# A helical minibinder on a cyclophilin-like domain

The binder covers a surface of tyrosine-rich strands and loops on a cyclophilin-like domain-containing protein from Bacteroidota. In the 79-residue starting design, helices 3 and 4 lie across this surface, while helices 1 and 2 mostly meet the target's hydrophobic N-terminal segment. Nothing here is measured: structures and binding effects alike are computed.

Target sequence: MIKQITLLGSILAFGIACEKSATLPNENIVVEEAPKDSISMKEDSIVVKVGNQSFTAALLNNETAKAFKALLPVTLKMTELNANEKYASLPKHLPISPIVPSRIQAGDLMMYGTNTLVLFYQPLLTTYSYTKLGSIIDPTKLAKAVGNADVTIHFDIK

Starting binder sequence: MSEEKKKKLRKEFKKILKKMKKEIDKNPDLAEKYEQELNNLSPEELYEVLEDDLDLYDEIMKAQIELRKAKAKKRKEQQ

Predicted starting complex, target first:
């Protein structure tokens, strides 16, 4: 029974690999040398409120972040996990492009699956896949503000 | 992958998730083993196959979270 999940995973990998073996260029994604400050900083941010503290989060320019912003304002009772993250379900599915980020920073705002919002408040290494929405610009006081229990967080356009 | 293969895989995932929940309910010690097995699934590959059933996709993802929560709670009790 338990190994049936691994078998299904192998079937997924085989079926997809056969479908995509033809013409998939990858890598050679050069680290962007173009300054991101000149483009994103003025255009797309949101407010994250926790109790009496307010934080500004910069959103990435991707379809997932756009769809998330369109849901705002939202107030979410977020569940504590692992002393490094809070998560909550959103009311709808968002488009996603999951990747393994490997290294997460405090303040990172991500989607897990298509409808679970995650706010990280400690750095960590991960093997899980997320779609990044953005990050809190100055997360210095974030961990104290959110605490180590479930917490209500308000997300709003700026 | 063909739509028939995707439909068959969706049925198998639904069946396995239902059985997993039933087995863990009878024997909670299996939760950690199922967490290991679920972590072997590629979310990118799953998303391609399950794009027509996002409720199922997110059920799998939430099963991973619930198993992680159970593991974290067990560690705290051992401290």
């Amino acid at each position: 029974m338990i190994k049936q999940i691994t078998l299904l995973g192998s079937i997924l990998a085989f079926g997809i690999a056969c479908e995509k073996s033809a013409t998939l260029p990858n890598e050679n994604i050069v680290v962007e040398e173009a300054p991101k400050d000149s483009i994103s900083m003025k255009e797309d941010s949101i407010v994250v409120k926790v109790g009496n503290q307010s934080f500004t989060a910069a959103l990435l320019n991707n379809e997932t972040a756009k769809a998330f912003k369109a849901l705002l304002p939202v107030t979410l009772k977020m569940t504590e996990l692992n002393a490094n993250e809070k998560y909550a379900s959103l009311p709808k599915h968002l488009p996603i492009s999951p990747i393994v980020p490997s290294r997460i920073q405090a303040g990172d705002l991500m989607m897990y699956g298509t409808n679970t919002l995650v706010l990280f408040y400690q750095p960590l290494l991960t093997t899980y896949s997320y779609t990044k929405l953005g990050s809190i610009i100055d997360p210095t006081k974030l961990a104290k503000a959110v605490g180590n229990a479930d917490v209500t967080i308000h997300f709003d356009i700026k | 992958m063909s739509e028939e293969k995707k439909k068959k895989l969706r049925k198998e995932f639904k069946k396995i998730l239902k059985k997993m929940k039933k087995e863990i309910d009878k024997n909670p010690d299996l939760a950690e083993k199922y967490e290991q097995e679920l972590n072997n699934l590629s979310p990118e590959e799953l998303y391609e196959v399950l794009e027509d059933d996002l409720d199922l996709y997110d059920e799998i993802m939430k099963a991973q979270i619930e198993l992680r929560k159970a593991k974290a709670k067990k560690r705290k009790e051992q401290q």

Each design alters the working design, the best so far. Residues belong to the binder unless assigned to the target.

## Helix 4 and the target's T114 loop

The first design substitutes D to E at position 58, where aspartate hydrogen-bonds to target H93 and T114, including the latter's backbone, and touches target N115. It is far inferior by the score. No reliable pose emerges, which suggests that this polar site cannot accommodate a longer side chain.

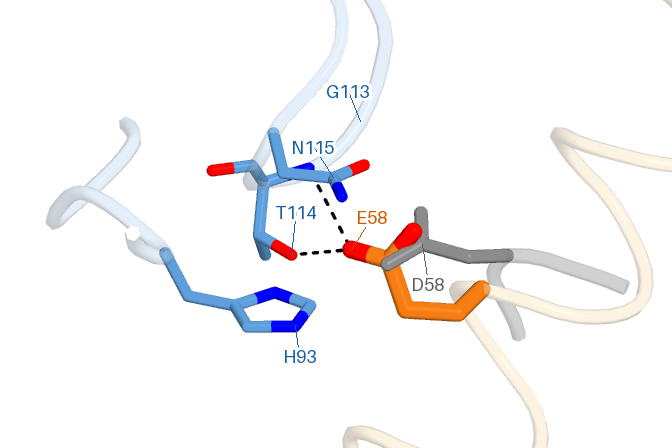
D to E at position 58 beside target H93, G113, T114 and N115, with the old side chain gray, the new orange and target residues blue. In every panel, a dashed line is a polar contact in that particular model; some don't hold up in repeat predictions, and the text doesn't count them.

The next combines K to Y at position 21, Y to F at 57, I to F at 60 and Q to K at 79. Only Y57 has steady contacts, with target I96, G113 and T114. The set is predicted to weaken binding greatly, and its pose is uncertain. Losing the tyrosine hydroxyl may matter, but no substitution is isolated.

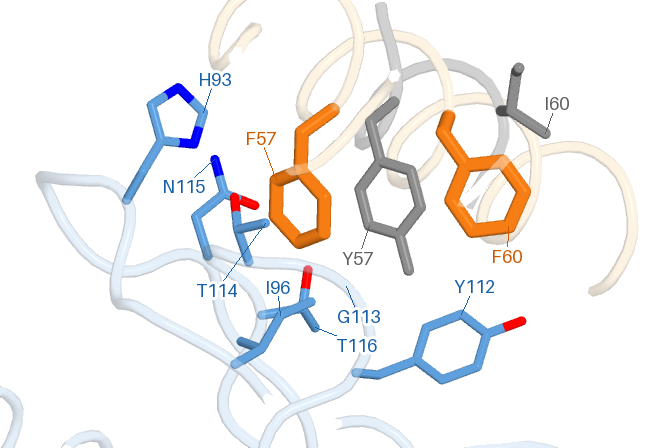
Y to F at position 57 and I to F at 60, overlaid on the earlier pose near target I96, Y112, G113 and T114.

## The target's N-terminal segment and tyrosines

M to F at position 20 replaces a helix 1 methionine that grazes target I5. This comes out far ahead in the prediction and becomes the working design. F20 has no lasting target contact, but the binder shifts: M1 and L9 release the N-terminal segment, while P43 reaches target V100 and L54 target T114. The ring may act indirectly, through the binder's own packing.

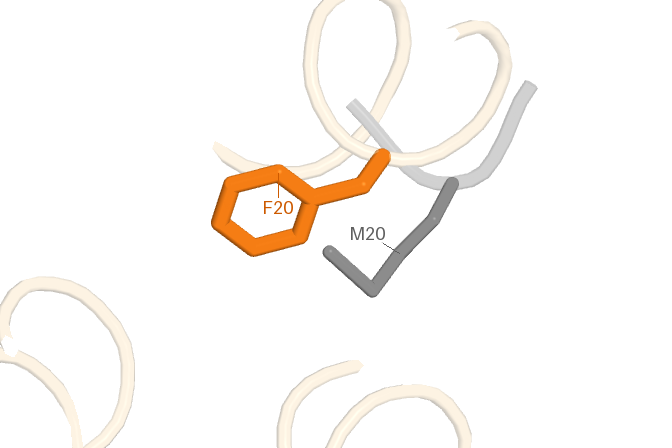
M to F at position 20, with the old binder overlaid on the new pose.

Q to E at position 64 charges a side chain that hydrogen-bonds to target Y112. The substitution is predicted to diminish binding. In the shifted pose, glutamate rests against that tyrosine without the bond, a plausible cost in this setting.

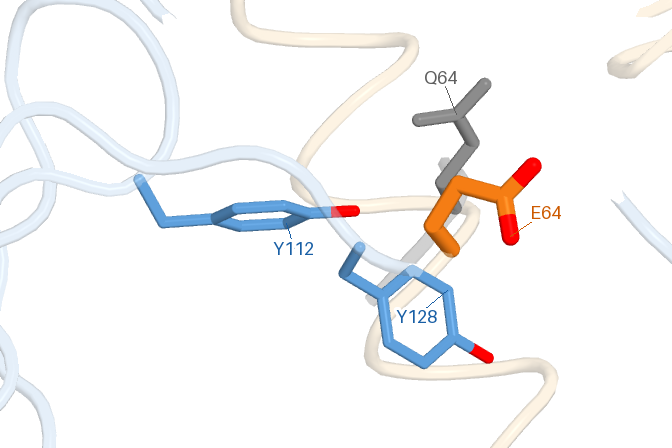
Q to E at position 64 beside target Y112 and Y128.

Another design pairs E to Q at position 35 with L to H at 41. E35 brushes target Y128, and L41 now has no steady partner. The pair is inferior by the score. Neither new residue holds the target, and P43 and Y47 lose target V100 and P98 respectively, so displacement of helix 3 may be responsible.

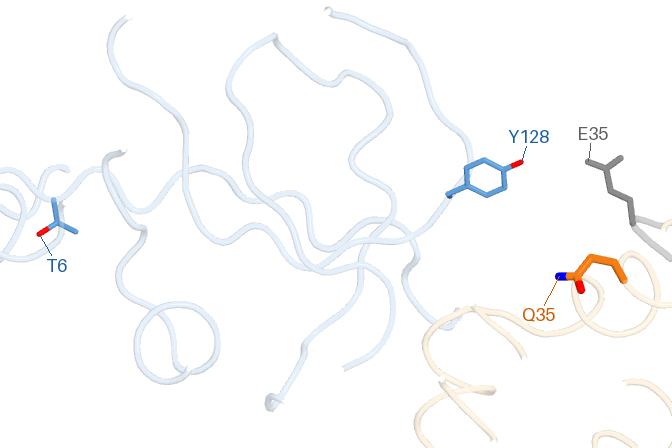
E to Q at position 35 with target T6 and Y128.

Next come E to L at position 23, E to K at 51, M to H at 61 and, again, Q to E at 64. The first two sites lack steady contacts; M61 touches target Y112, and Q64 bonds to it. Together they are predicted to strengthen binding, and all are kept. H61 touches target Y112 and G113, E64 bonds to target Y112 and reaches target Y128, and E35 gains a hydrogen bond to that last residue. The value of E64 thus seems to depend on its surroundings, although no single substitution can claim the gain.

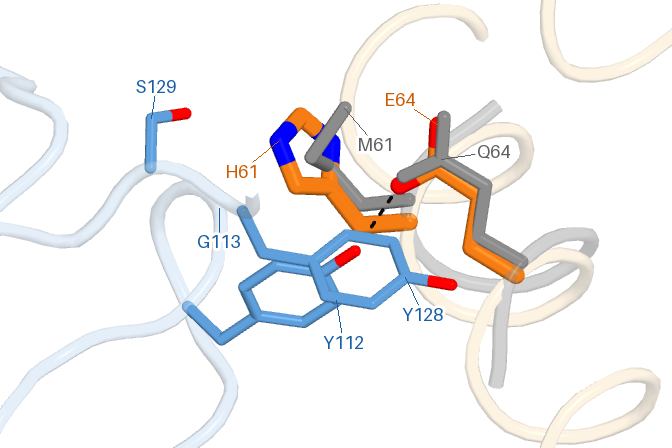
M to H at position 61 and Q to E at 64 beside target Y112, G113, Y128 and S129.

## From the target's P98 loop to its strands

Y to S at position 47 removes a ring lying against target I96 and P98. The design falls behind in the prediction. Serine keeps only the proline contact, probably because it is too small to span this hydrophobic patch.

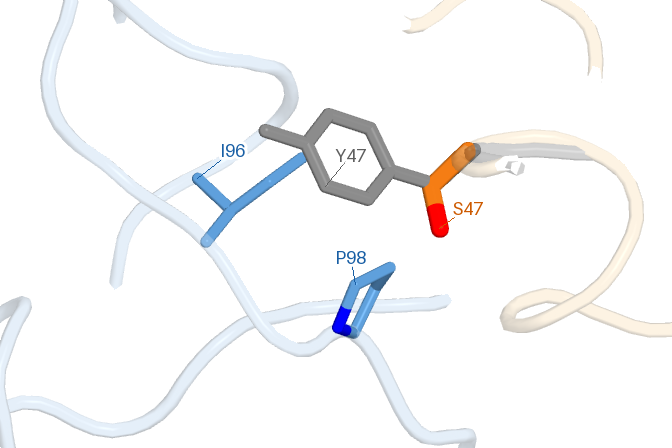
Y to S at position 47 near target I96 and P98, with the old binder overlaid on the new pose.

A broader design makes E to F at position 35, P to E at 43, E to P at 64 and I to W at 65. On the target, the old residues respectively contact Y128; P98 and S129; Y112 and Y128; and Y87 and Y112. It is predicted to diminish binding sharply. W65 spreads across more of the target, but F35 and E43 make no steady contact, P64 loses the hydrogen bond, and R68 loses its salt bridge to target E85. Proline may also distort helix 4.

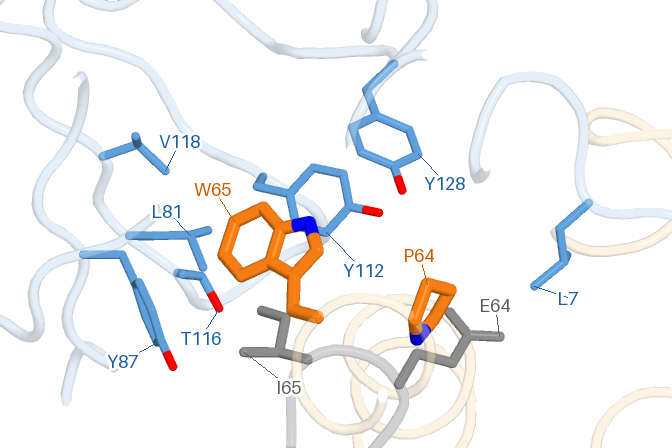
I to W at position 65 and E to P at 64 near target L81, Y87, Y112 and Y128, with the old binder overlaid on the new pose.

N to Q at position 40 comes with E to Q at 44. N40 has no steady partner, and E44 skims target P98 and I99. The pair is predicted to boost binding and joins the working design. Q40 stays free, while Q44 hydrogen-bonds to the backbone of target P98. An amide can donate to a backbone carbonyl where a carboxylate cannot, a likely explanation, though Q44 is not tested alone.

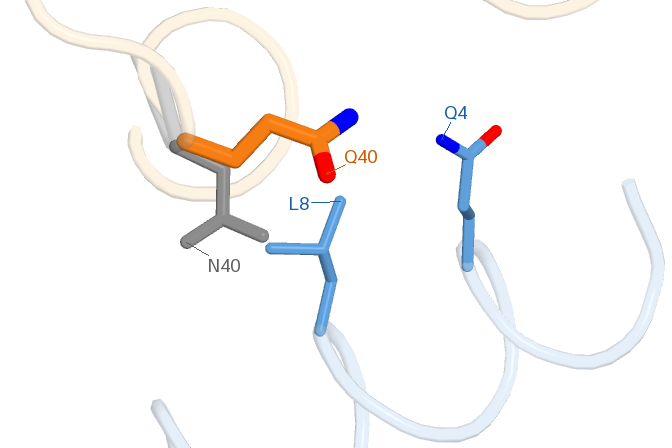
N to Q at position 40 near target Q4 and L8, with the old binder overlaid on the new pose.

The following design makes I to V at position 65 and R to K at 68. I65 lies on target Y87 and Y112; R68 forms a salt bridge with target E85, hydrogen-bonds to target Y112 and Y130, and touches target Y128. The result lands far behind in the prediction. Valine keeps the same partners, whereas lysine merely leans on target L81 and Y128. Loss of the network around arginine's broad guanidinium group is the likelier cause.

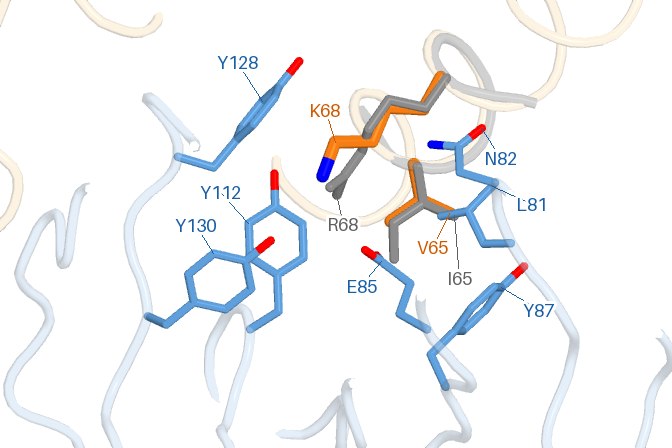
R to K at position 68 and I to V at 65 among target E85, Y87, Y112, Y128 and Y130.

## Around the target's Y128 and Y112

E to L at position 35 accompanies P to N at 43. E35 touches target K20 and bonds to target Y128, while P43 sits against target P98 and S129. By the score, this design is much inferior. Leucine loses contact, asparagine turns to target V100 and the backbone of target T127, and Q44 loses its backbone bond. Either substitution could be unseating the binder.

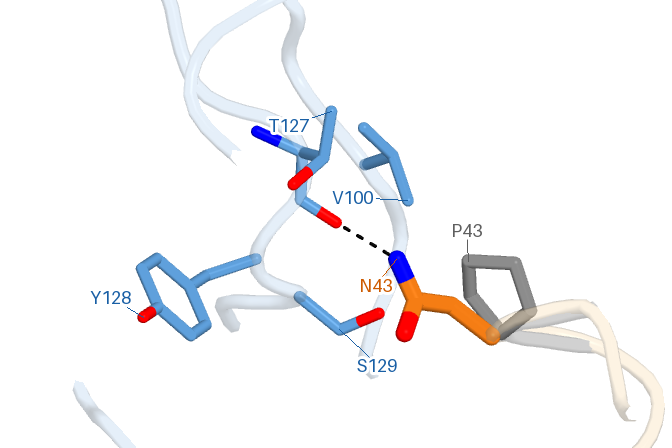
P to N at position 43 near target V100, T127, Y128 and S129, with the old binder overlaid on the new pose.

Another design combines L to K at position 30, E to R at 35, H to M at 61 and E to K at 77. Of these sites, only E35, at target K20 and Y128, and H61, at target Y112 and G113, make steady contact. The combination is predicted to weaken binding substantially. Methionine keeps histidine's partners, and arginine touches target Y128 without bonding. That missing bond may contribute, but the contacts do not clearly explain so large a drop.

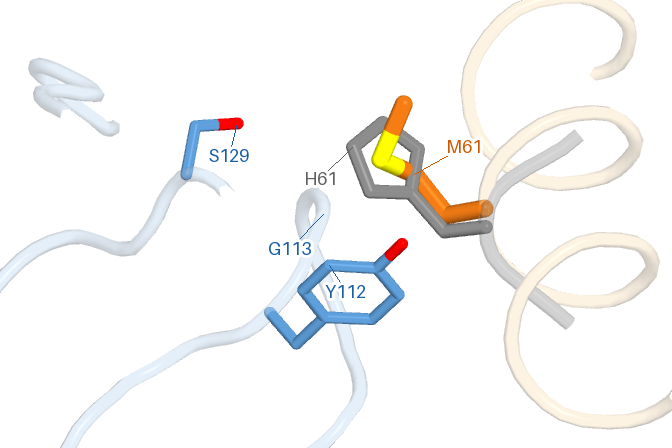
H to M at position 61 beside target Y112, G113 and S129.

E to F at position 12 and I to L at 65 replace a glutamate grazing target I5 and the isoleucine on target Y87 and Y112. The prediction is about level, so the working design stands. F12 finds no steady partner, and leucine retains the tyrosine contacts, although K69 loses its bond to target Y87. Position 65 appears to tolerate a similarly sized aliphatic group.

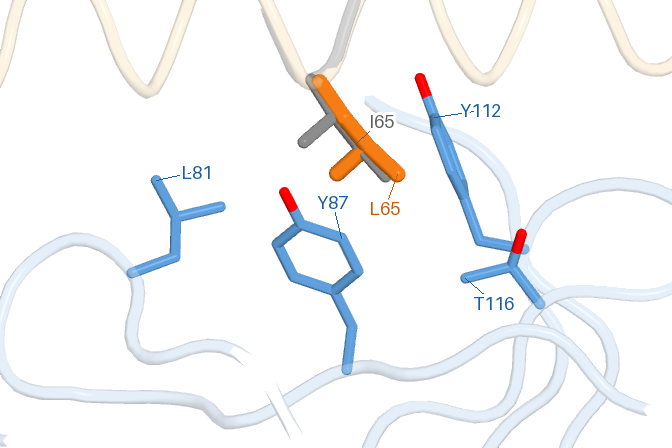
I to L at position 65 among target L81, Y87, Y112 and T116.

Q to S at position 40 shortens a loop residue with no stable target contact. Predicted binding is essentially unchanged, and Q40 stays. Serine is equally unengaged, consistent with Q44 supplying the earlier gain.

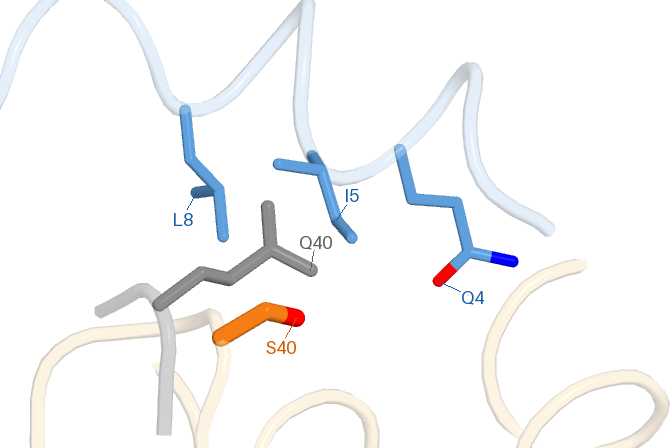
Q to S at position 40 with target Q4, I5 and L8.

E to H at position 35 changes only the glutamate that meets target K20 and Y128. It comes out behind in the prediction. Histidine scarcely reaches the tyrosine, and R68 loses its packing against target Y112 and its bond to target Y130. The carboxylate probably helps hold the pose that R68 needs.

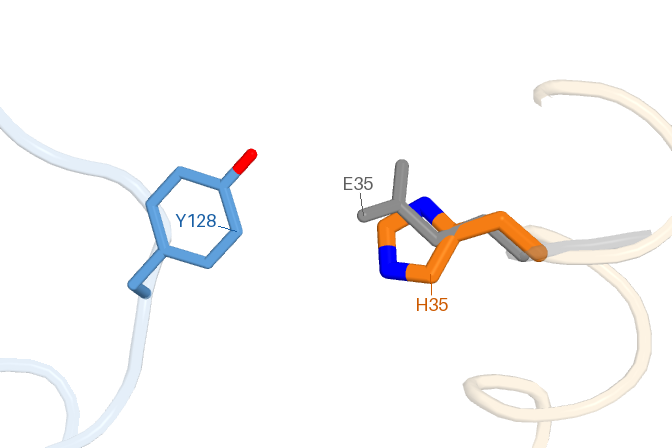
E to H at position 35 beside target Y128, with the old binder overlaid on the new pose.

H to I at position 61 and E to A at 64 replace the histidine on target Y112 and G113 and the glutamate engaging target Y112 and Y128. The design is far inferior by the score. Isoleucine keeps the same partners, but alanine cannot supply the side-chain hydrogen bond, and D58 loses its bonds to target H93 and T114. The disturbance seems to travel along helix 4.

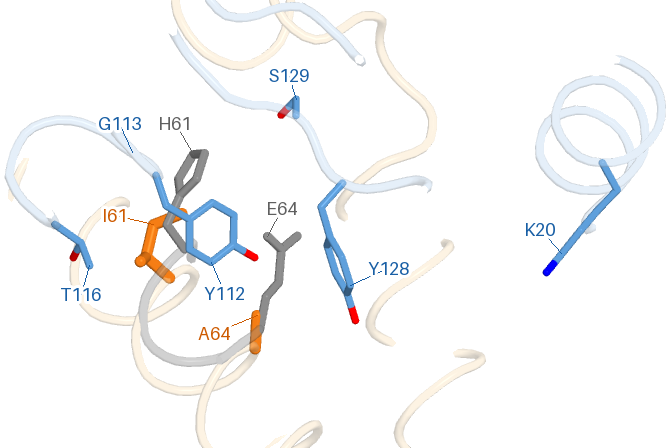
H to I at position 61 and E to A at 64 near target Y112, G113 and Y128.

## The assembled interface

The best design overall is the one that adds Q40 and Q44, and it is far superior to the start by the score, with a confidently predicted interface. It carries M to F at position 20, E to L at 23, N to Q at 40, E to Q at 44, E to K at 51, M to H at 61 and Q to E at 64.

Final binder sequence: MSEEKKKKLRKEFKKILKKFKKLIDKNPDLAEKYEQELNQLSPQELYEVLKDDLDLYDEIHKAEIELRKAKAKKRKEQQ

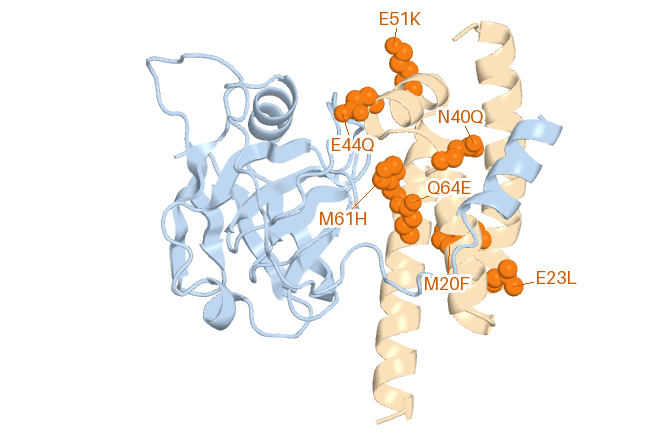
The final complex, with the target pale blue, the binder pale orange and side chains that differ from the start as orange spheres.

The predictions favor an interface carried by helix 4: a short carboxylate at 58 for target H93 and T114, tyrosine beside it at 57, isoleucine or leucine at 65 against target Y87 and Y112, and arginine at 68 for target E85 and nearby tyrosines. Position 64 does best when it hydrogen-bonds to target Y112, as glutamate does alongside H61.

On the flanks, they favor glutamate at 35 for target Y128 and, along the target's P98 loop, proline at 43, an amide at 44 and an aromatic ring at 47. Phenylalanine at 20 helps from outside the interface. They disfavor lengthening D58, shrinking Y47 or replacing E35, as well as combinations that remove P43, exchange R68 for lysine or strip the polar group from position 64.